Designing a minibinder against a carrier domain-containing protein

The target is a carrier domain-containing protein from Pseudomonadaceae.

Target sequence: MNPQMIRDEVLKALKGIAPELEIEQLRSDRSLREEVDLDSMDWLRVIEALNRSLGIAIPESDYQHVDTLDKLIAYLGQKAKSGEAEPSIRKG

Starting binder sequence: SMLKRKKIEFSKLFKRVKAKKEKVEDPKKFRKATEHVKYLEEVAKSNSLAEIMRGILLLKIMLYML

Structure prediction before any mutation:
Amino acid sequence: MNPQMIRDEVLKALKGIAPELEIEQLRSDRSLREEVDLDSMDWLRVIEALNRSLGIAIPESDYQHVDTLDKLIAYLGQKAKSGEAEPSIRKG
Amino acid sequence: SMLKRKKIEFSKLFKRVKAKKEKVEDPKKFRKATEHVKYLEEVAKSNSLAEIMRGILLLKIMLYML
């Protein structure tokens, strides 16, 4: 899974939770929750949406490591590499 | 079963969240809380234990926020 696909999924999840988000105004190296004005429930809904779309869970202990858009994309990219190493075996 | 017990817990927490929401004076916080309640109304219809348990967590977070 490439970084652009991950970025697109993250932005889609953010837009779904905060429809007024102006993606062009989003600063990728600043606090994501402040840039998008996410409360604690909004944040958890974003995490769940990404779990559904990417199959990647972000445990609470890692929230501090994904507090900007750049970090979140990098984190998901790292986890996707580990998970995508799983063989795609189809029986049949 | 477990799903029935969790639905009861969900319902109790949800009533508390709705009561706290009505006391919110900040119009922005009230609007966001209303959107969260609408979302949780849909979660309440689930027959998935995992979704109900997730909803319980979300309700506990809302009780702290409100």

Every structure and binding effect described here is predicted by computation rather than measured.

Trial 1. The I61Y variant is predicted to underperform the incumbent, which for now is the starting design. Ile61, on the binder's third helix, rests against target Ser40 and Leu44. With tyrosine there, the binder cannot be placed reliably on the target. A likely reason is that the long aromatic side chain does not fit a space that suits compact isoleucine.

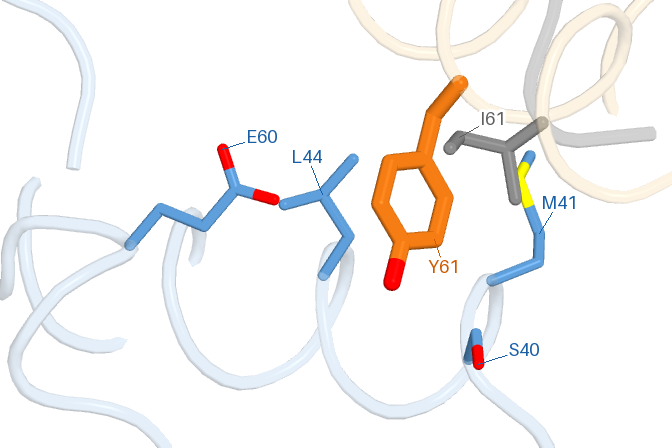
I61Y beside target Ser40, Met41, Leu44 and Glu60, with the old side chain gray, the new one orange and the target's residues blue. These views use one predicted model apiece and draw its polar contacts as dashes; only those that persist from model to model count as bonds in the text.

Trial 2. The prediction for L58S is reduced affinity. Binder Leu58, also on helix 3, lies against target Met41 and Leu44, and the serine variant has no well-defined binding mode. Serine is small and polar, so it probably leaves these hydrophobic side chains poorly covered. Leu58 stays.

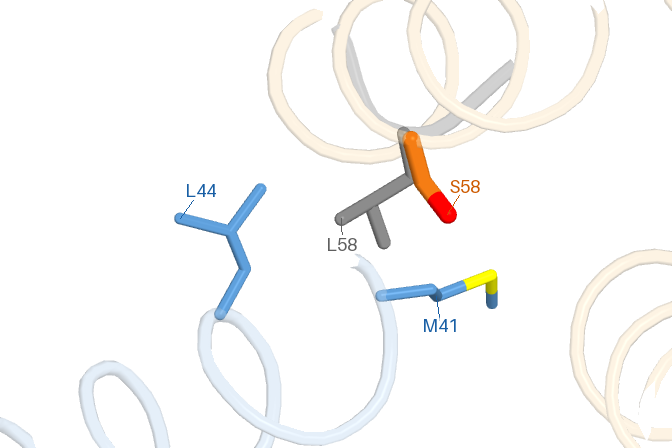
L58S laid onto the earlier design's pose, with target Met41 and Leu44.

Trial 3. After K28Y, the predicted affinity is lower. Lys28, on binder helix 2, forms a salt bridge with Asp37 in a target loop. Uncharged tyrosine cannot replace that pairing, which may be why the variant's position on the target becomes uncertain. Lys28 is retained.

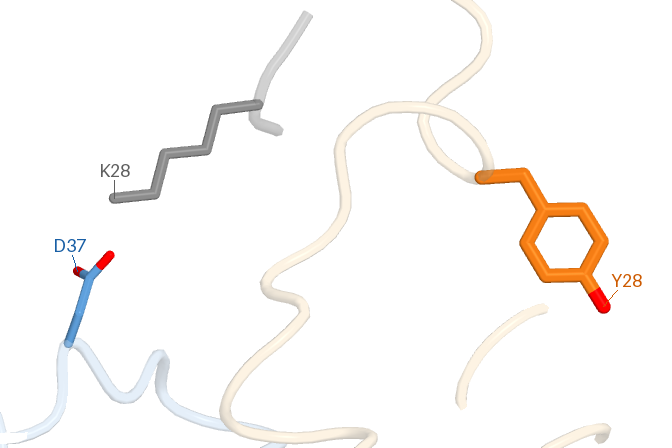
K28Y laid onto the earlier design's pose, with target Asp37.

Trial 4. If H36Y is tested, it is expected to come out behind the incumbent. His36, on binder helix 2, hydrogen bonds to target Asp39 and leans on target Met41. The tyrosine variant yields no dependable arrangement of the complex, perhaps because the larger ring crowds this spot. The starting design remains the incumbent.

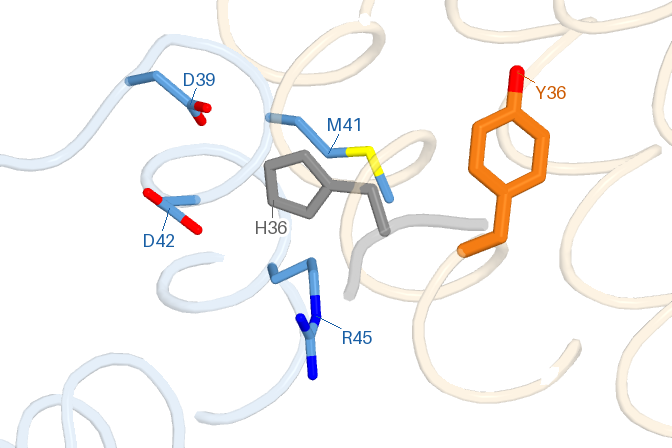
H36Y laid onto the earlier design's pose, with target Asp39, Met41, Asp42 and Arg45.

Trial 5. The binder receives M62F, and the computed outcome is essentially no change. Met62, on binder helix 3, contacts target Met41, and phenylalanine does the same. Either hydrophobic side chain seems adequate here, and the incumbent keeps methionine.

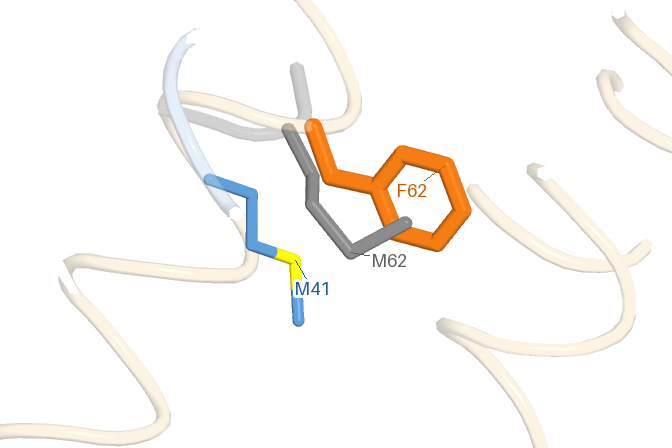
M62F beside target Met41.

Trial 6. The H36N variant's predicted binding far outperforms the incumbent's. Where histidine makes a hydrogen bond to target Asp39, asparagine only grazes target Asp39, Ser40 and Met41, and the binder shifts. Binder Lys32 trades its salt bridge with target Asp42 for packing against target Asp39, while binder Arg54 and Leu58 gain contact with target Leu44 and Ser40, respectively. Binder Tyr39 leaves target Arg45, and binder Leu40 leaves target Met41. The smaller side chain plausibly helps by letting the rest of the binder settle into a better position. H36N is carried forward.

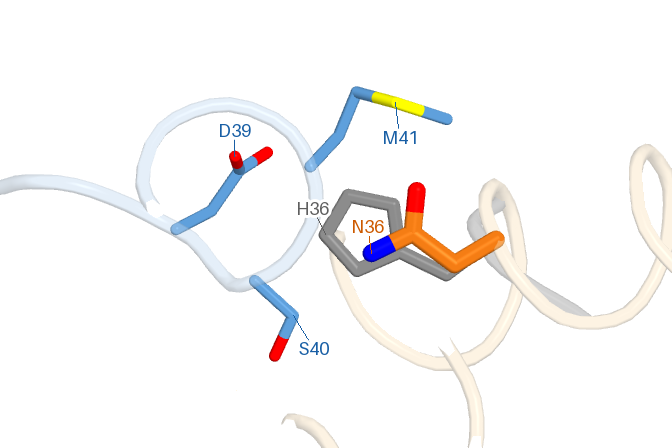
H36N with the old binder laid onto the new pose, beside target Asp39, Ser40 and Met41.

Trial 7. The prediction for E25K is enhanced affinity. Position 25 lies in a binder loop, where neither glutamate nor lysine keeps in contact with the target. Elsewhere, binder Arg54 gains packing against target Glu48. The charge reversal might suit the acidic target loop carrying Asp37 and Asp39 at long range, but no contact at position 25 explains the gain. E25K joins H36N in the incumbent.

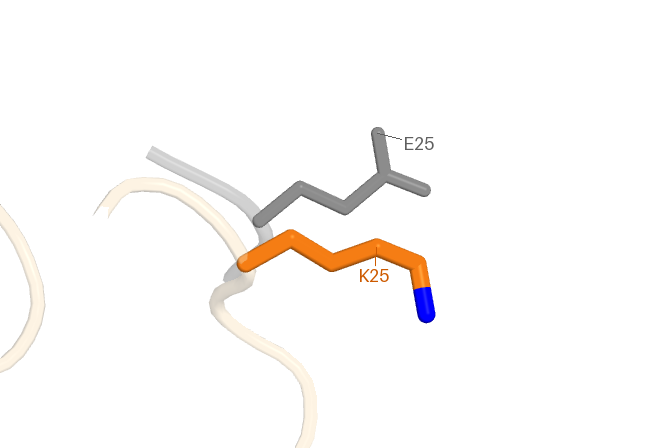
E25K, with no target residue near enough to be drawn.

Trial 8. After K4P, the modelled affinity is about the same. Position 4, on binder helix 1, has no lasting contact with the target before or after. Proline usually disturbs helices, but so near the start of the chain it probably has little to disrupt. The mutation is not kept.

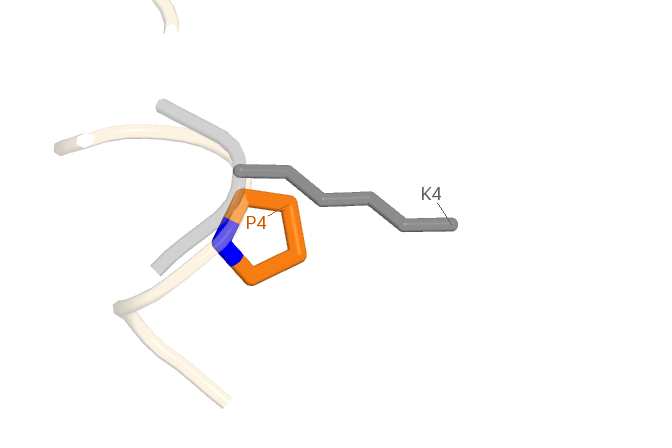
K4P, with no target residue near enough to be drawn.

Trial 9. If the reversion N36H is tested, it is expected to fall far behind the incumbent. Histidine recovers its hydrogen bond to target Asp39, the binder shifts, and the contacts given up in trial 6 return. Meanwhile, binder Arg54 and Leu57 both lose touch with target Leu44. This suggests that an attractive local hydrogen bond can come at the cost of better packing elsewhere. Asn36 stays.

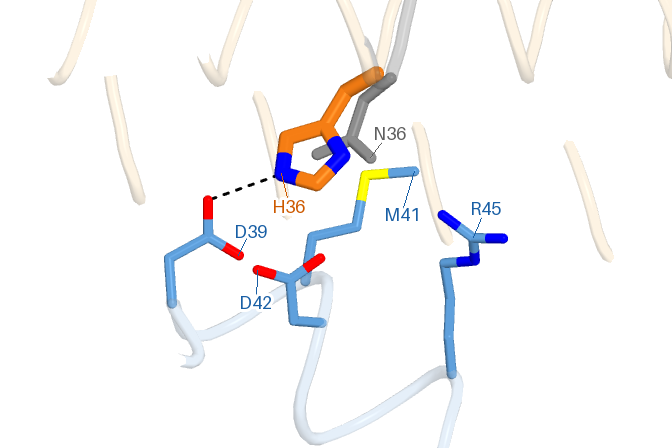
N36H with the old binder laid onto the new pose, beside target Asp39, Met41, Asp42 and Arg45.

Trial 10. The binder receives R54P, and the computed outcome is a steep decline. Arg54, on binder helix 3, lies against target Leu44 and Glu48 and forms a salt bridge with the latter, despite the nearby positive charge of target Arg45. The proline variant has no reliable placement. Proline removes both reach and charge and may also distort the helix, effects this trial cannot separate. Arg54 is retained.

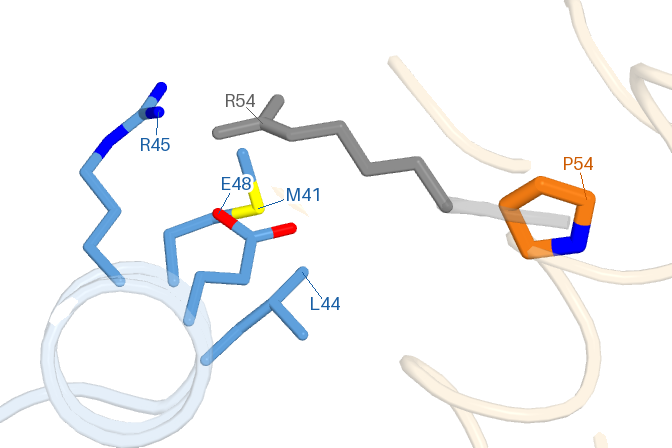
R54P beside target Met41, Leu44, Arg45 and Glu48.

Trial 11. The K28P variant is predicted to underperform the incumbent by a wide margin. The binder loses the lysine that pairs with target Asp37, and its docking becomes uncertain. Proline may strain helix 2, but since tyrosine also does poorly here, the missing charge is the simplest shared explanation. Lys28 stays.

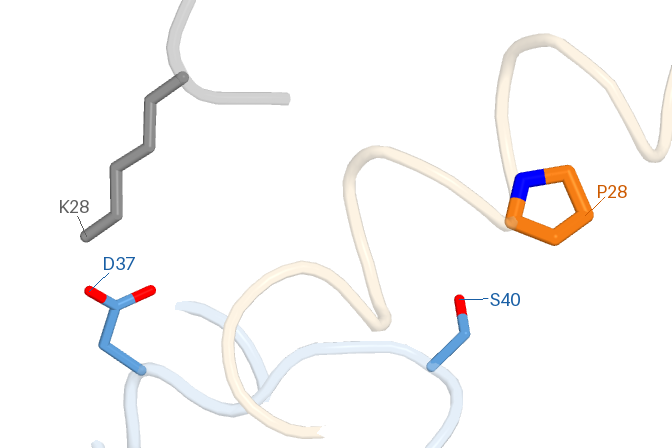
K28P laid onto the earlier design's pose, with target Asp37 and Ser40.

Trial 12. The prediction for K32A is sharply reduced affinity. Lys32, on binder helix 2, rests on target Asp39, whereas alanine makes no sustained contact. Binder Met65 also loses its backbone hydrogen bond to target Arg33. A long, positive side chain beside this acidic loop appears to steady the interface even without a salt bridge, and Lys32 is kept.

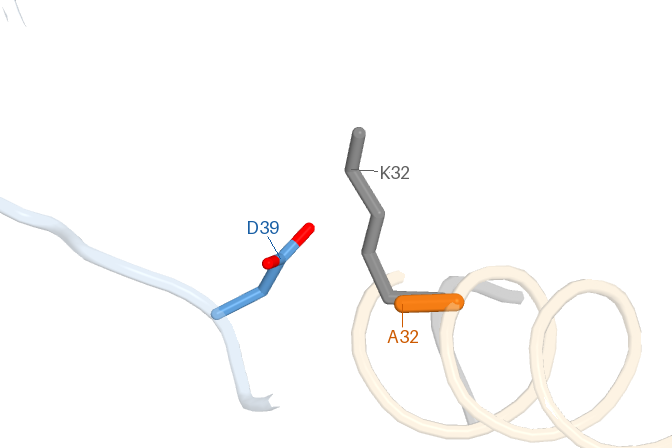
K32A beside target Asp39.

Trial 13. After L57Q, the predicted affinity is higher. Leucine and glutamine at this site on binder helix 3 both lie against target Leu44, so the contacts do not explain the difference. One possibility is that the site is partly exposed, letting glutamine pack with its carbon stem while its amide faces water. L57Q joins E25K/H36N in the incumbent.

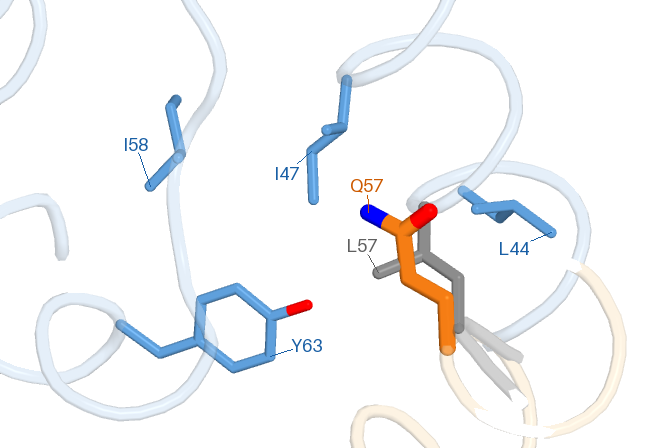
L57Q beside target Leu44, Ile47, Ile58 and Tyr63.

Trial 14. If N36R is tested, it is expected to trail the incumbent. In place of asparagine's light touch, arginine forms a salt bridge with target Asp39 and presses on target Met41, but it also brings its charge close to target Arg45. Repulsion may contribute, although bulk is the explanation that also fits histidine and tyrosine. Asn36 stays.

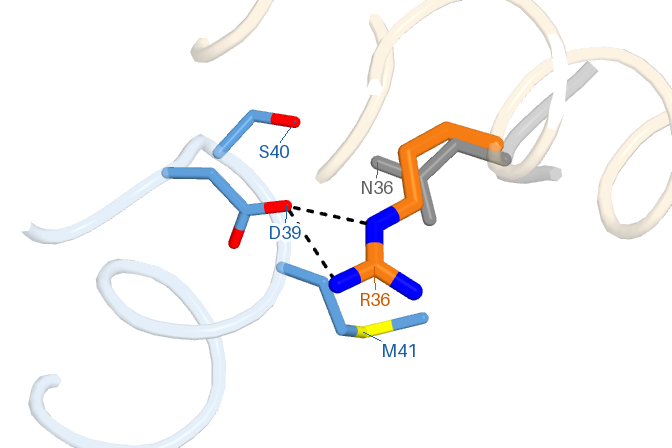
N36R beside target Asp39, Ser40 and Met41.

Trial 15. The binder receives Q57K, and the computed outcome is a large decline. Lysine keeps the contact with target Leu44, and binder Lys32 even gains a salt bridge with target Asp37, so the contacts leave the loss unexplained. Perhaps a full charge is costly beside this hydrophobic surface, where neutral leucine and glutamine are accepted. Gln57 is retained.

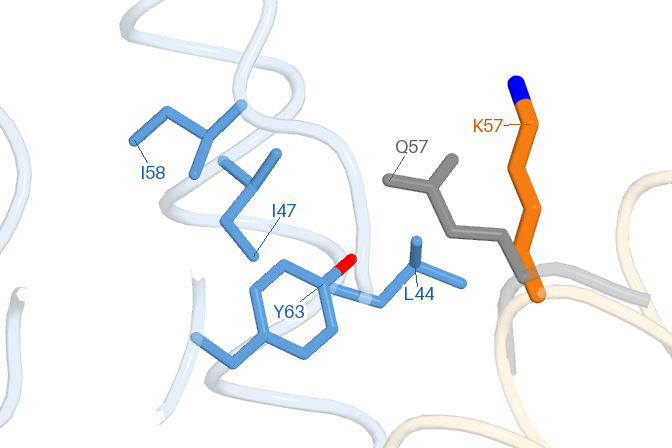
Q57K beside target Leu44, Ile47, Ile58 and Tyr63.

Trial 16. The M62W variant's predicted binding falls far short of the incumbent's. Binder Met62 now only brushes target Ser40, and with tryptophan no clear binding mode emerges. The double ring is probably too large. The smaller phenylalanine is tolerated in trial 5, though that comparison precedes the shift in the binder's position. Met62 stays.

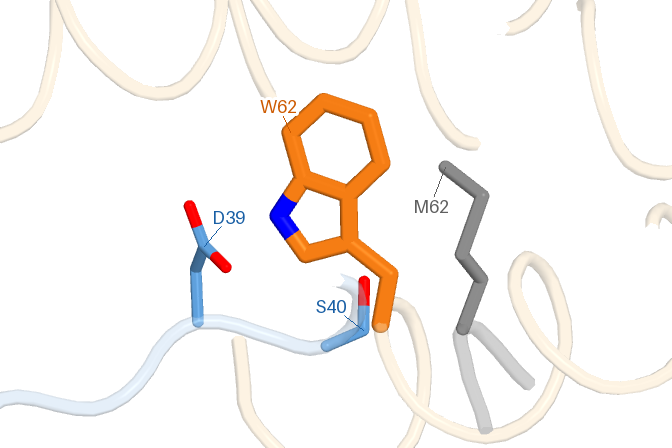
M62W beside target Asp39 and Ser40.

The best design overall is E25K/H36N/L57Q. It is predicted to bind far better than the starting design, and its interface is modelled with confidence.

Final binder sequence: SMLKRKKIEFSKLFKRVKAKKEKVKDPKKFRKATENVKYLEEVAKSNSLAEIMRGIQLLKIMLYML

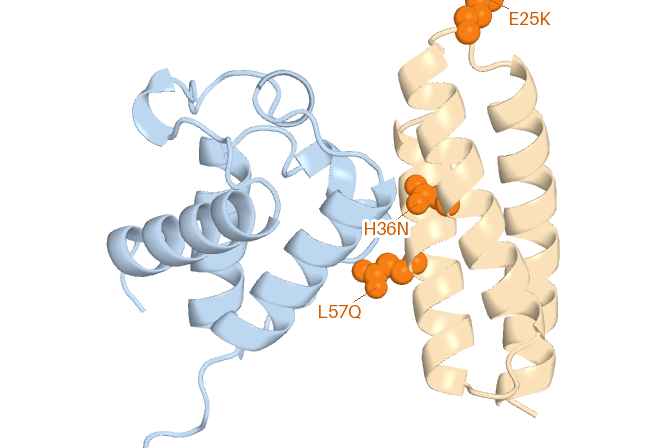
The whole final complex, with the target pale blue, the binder pale orange and the side chains of E25K/H36N/L57Q as orange spheres.

The predictions favor a binder whose third helix covers the target surface around Ser40, Met41, Trp43 and Leu44. Medium-sized hydrophobic side chains, Leu58 and Ile61, suit the center of this patch, with neutral Gln57 alongside. Further contacts come from binder positions that these trials leave untested: Tyr39 meets target Met41, Lys60 pairs with target Glu60, Tyr64 lies against target Arg33, Tyr63 and Gln64, and Met65 reaches target Arg33, Asp39, Ser40 and Trp43.

Around that core, the predictions favor long, positive binder side chains facing the target's acids: Lys28 for Asp37, Lys32 for Asp39 and Arg54 for Glu48. They also prefer lysine to glutamate at binder loop position 25, and a small, neutral asparagine at position 36. They disfavor larger residues at binder position 36, even those that add a hydrogen bond or salt bridge, as well as lysine at 57, serine at 58, tyrosine at 61, tryptophan at 62, and proline in place of the charged helical residues at 28 and 54.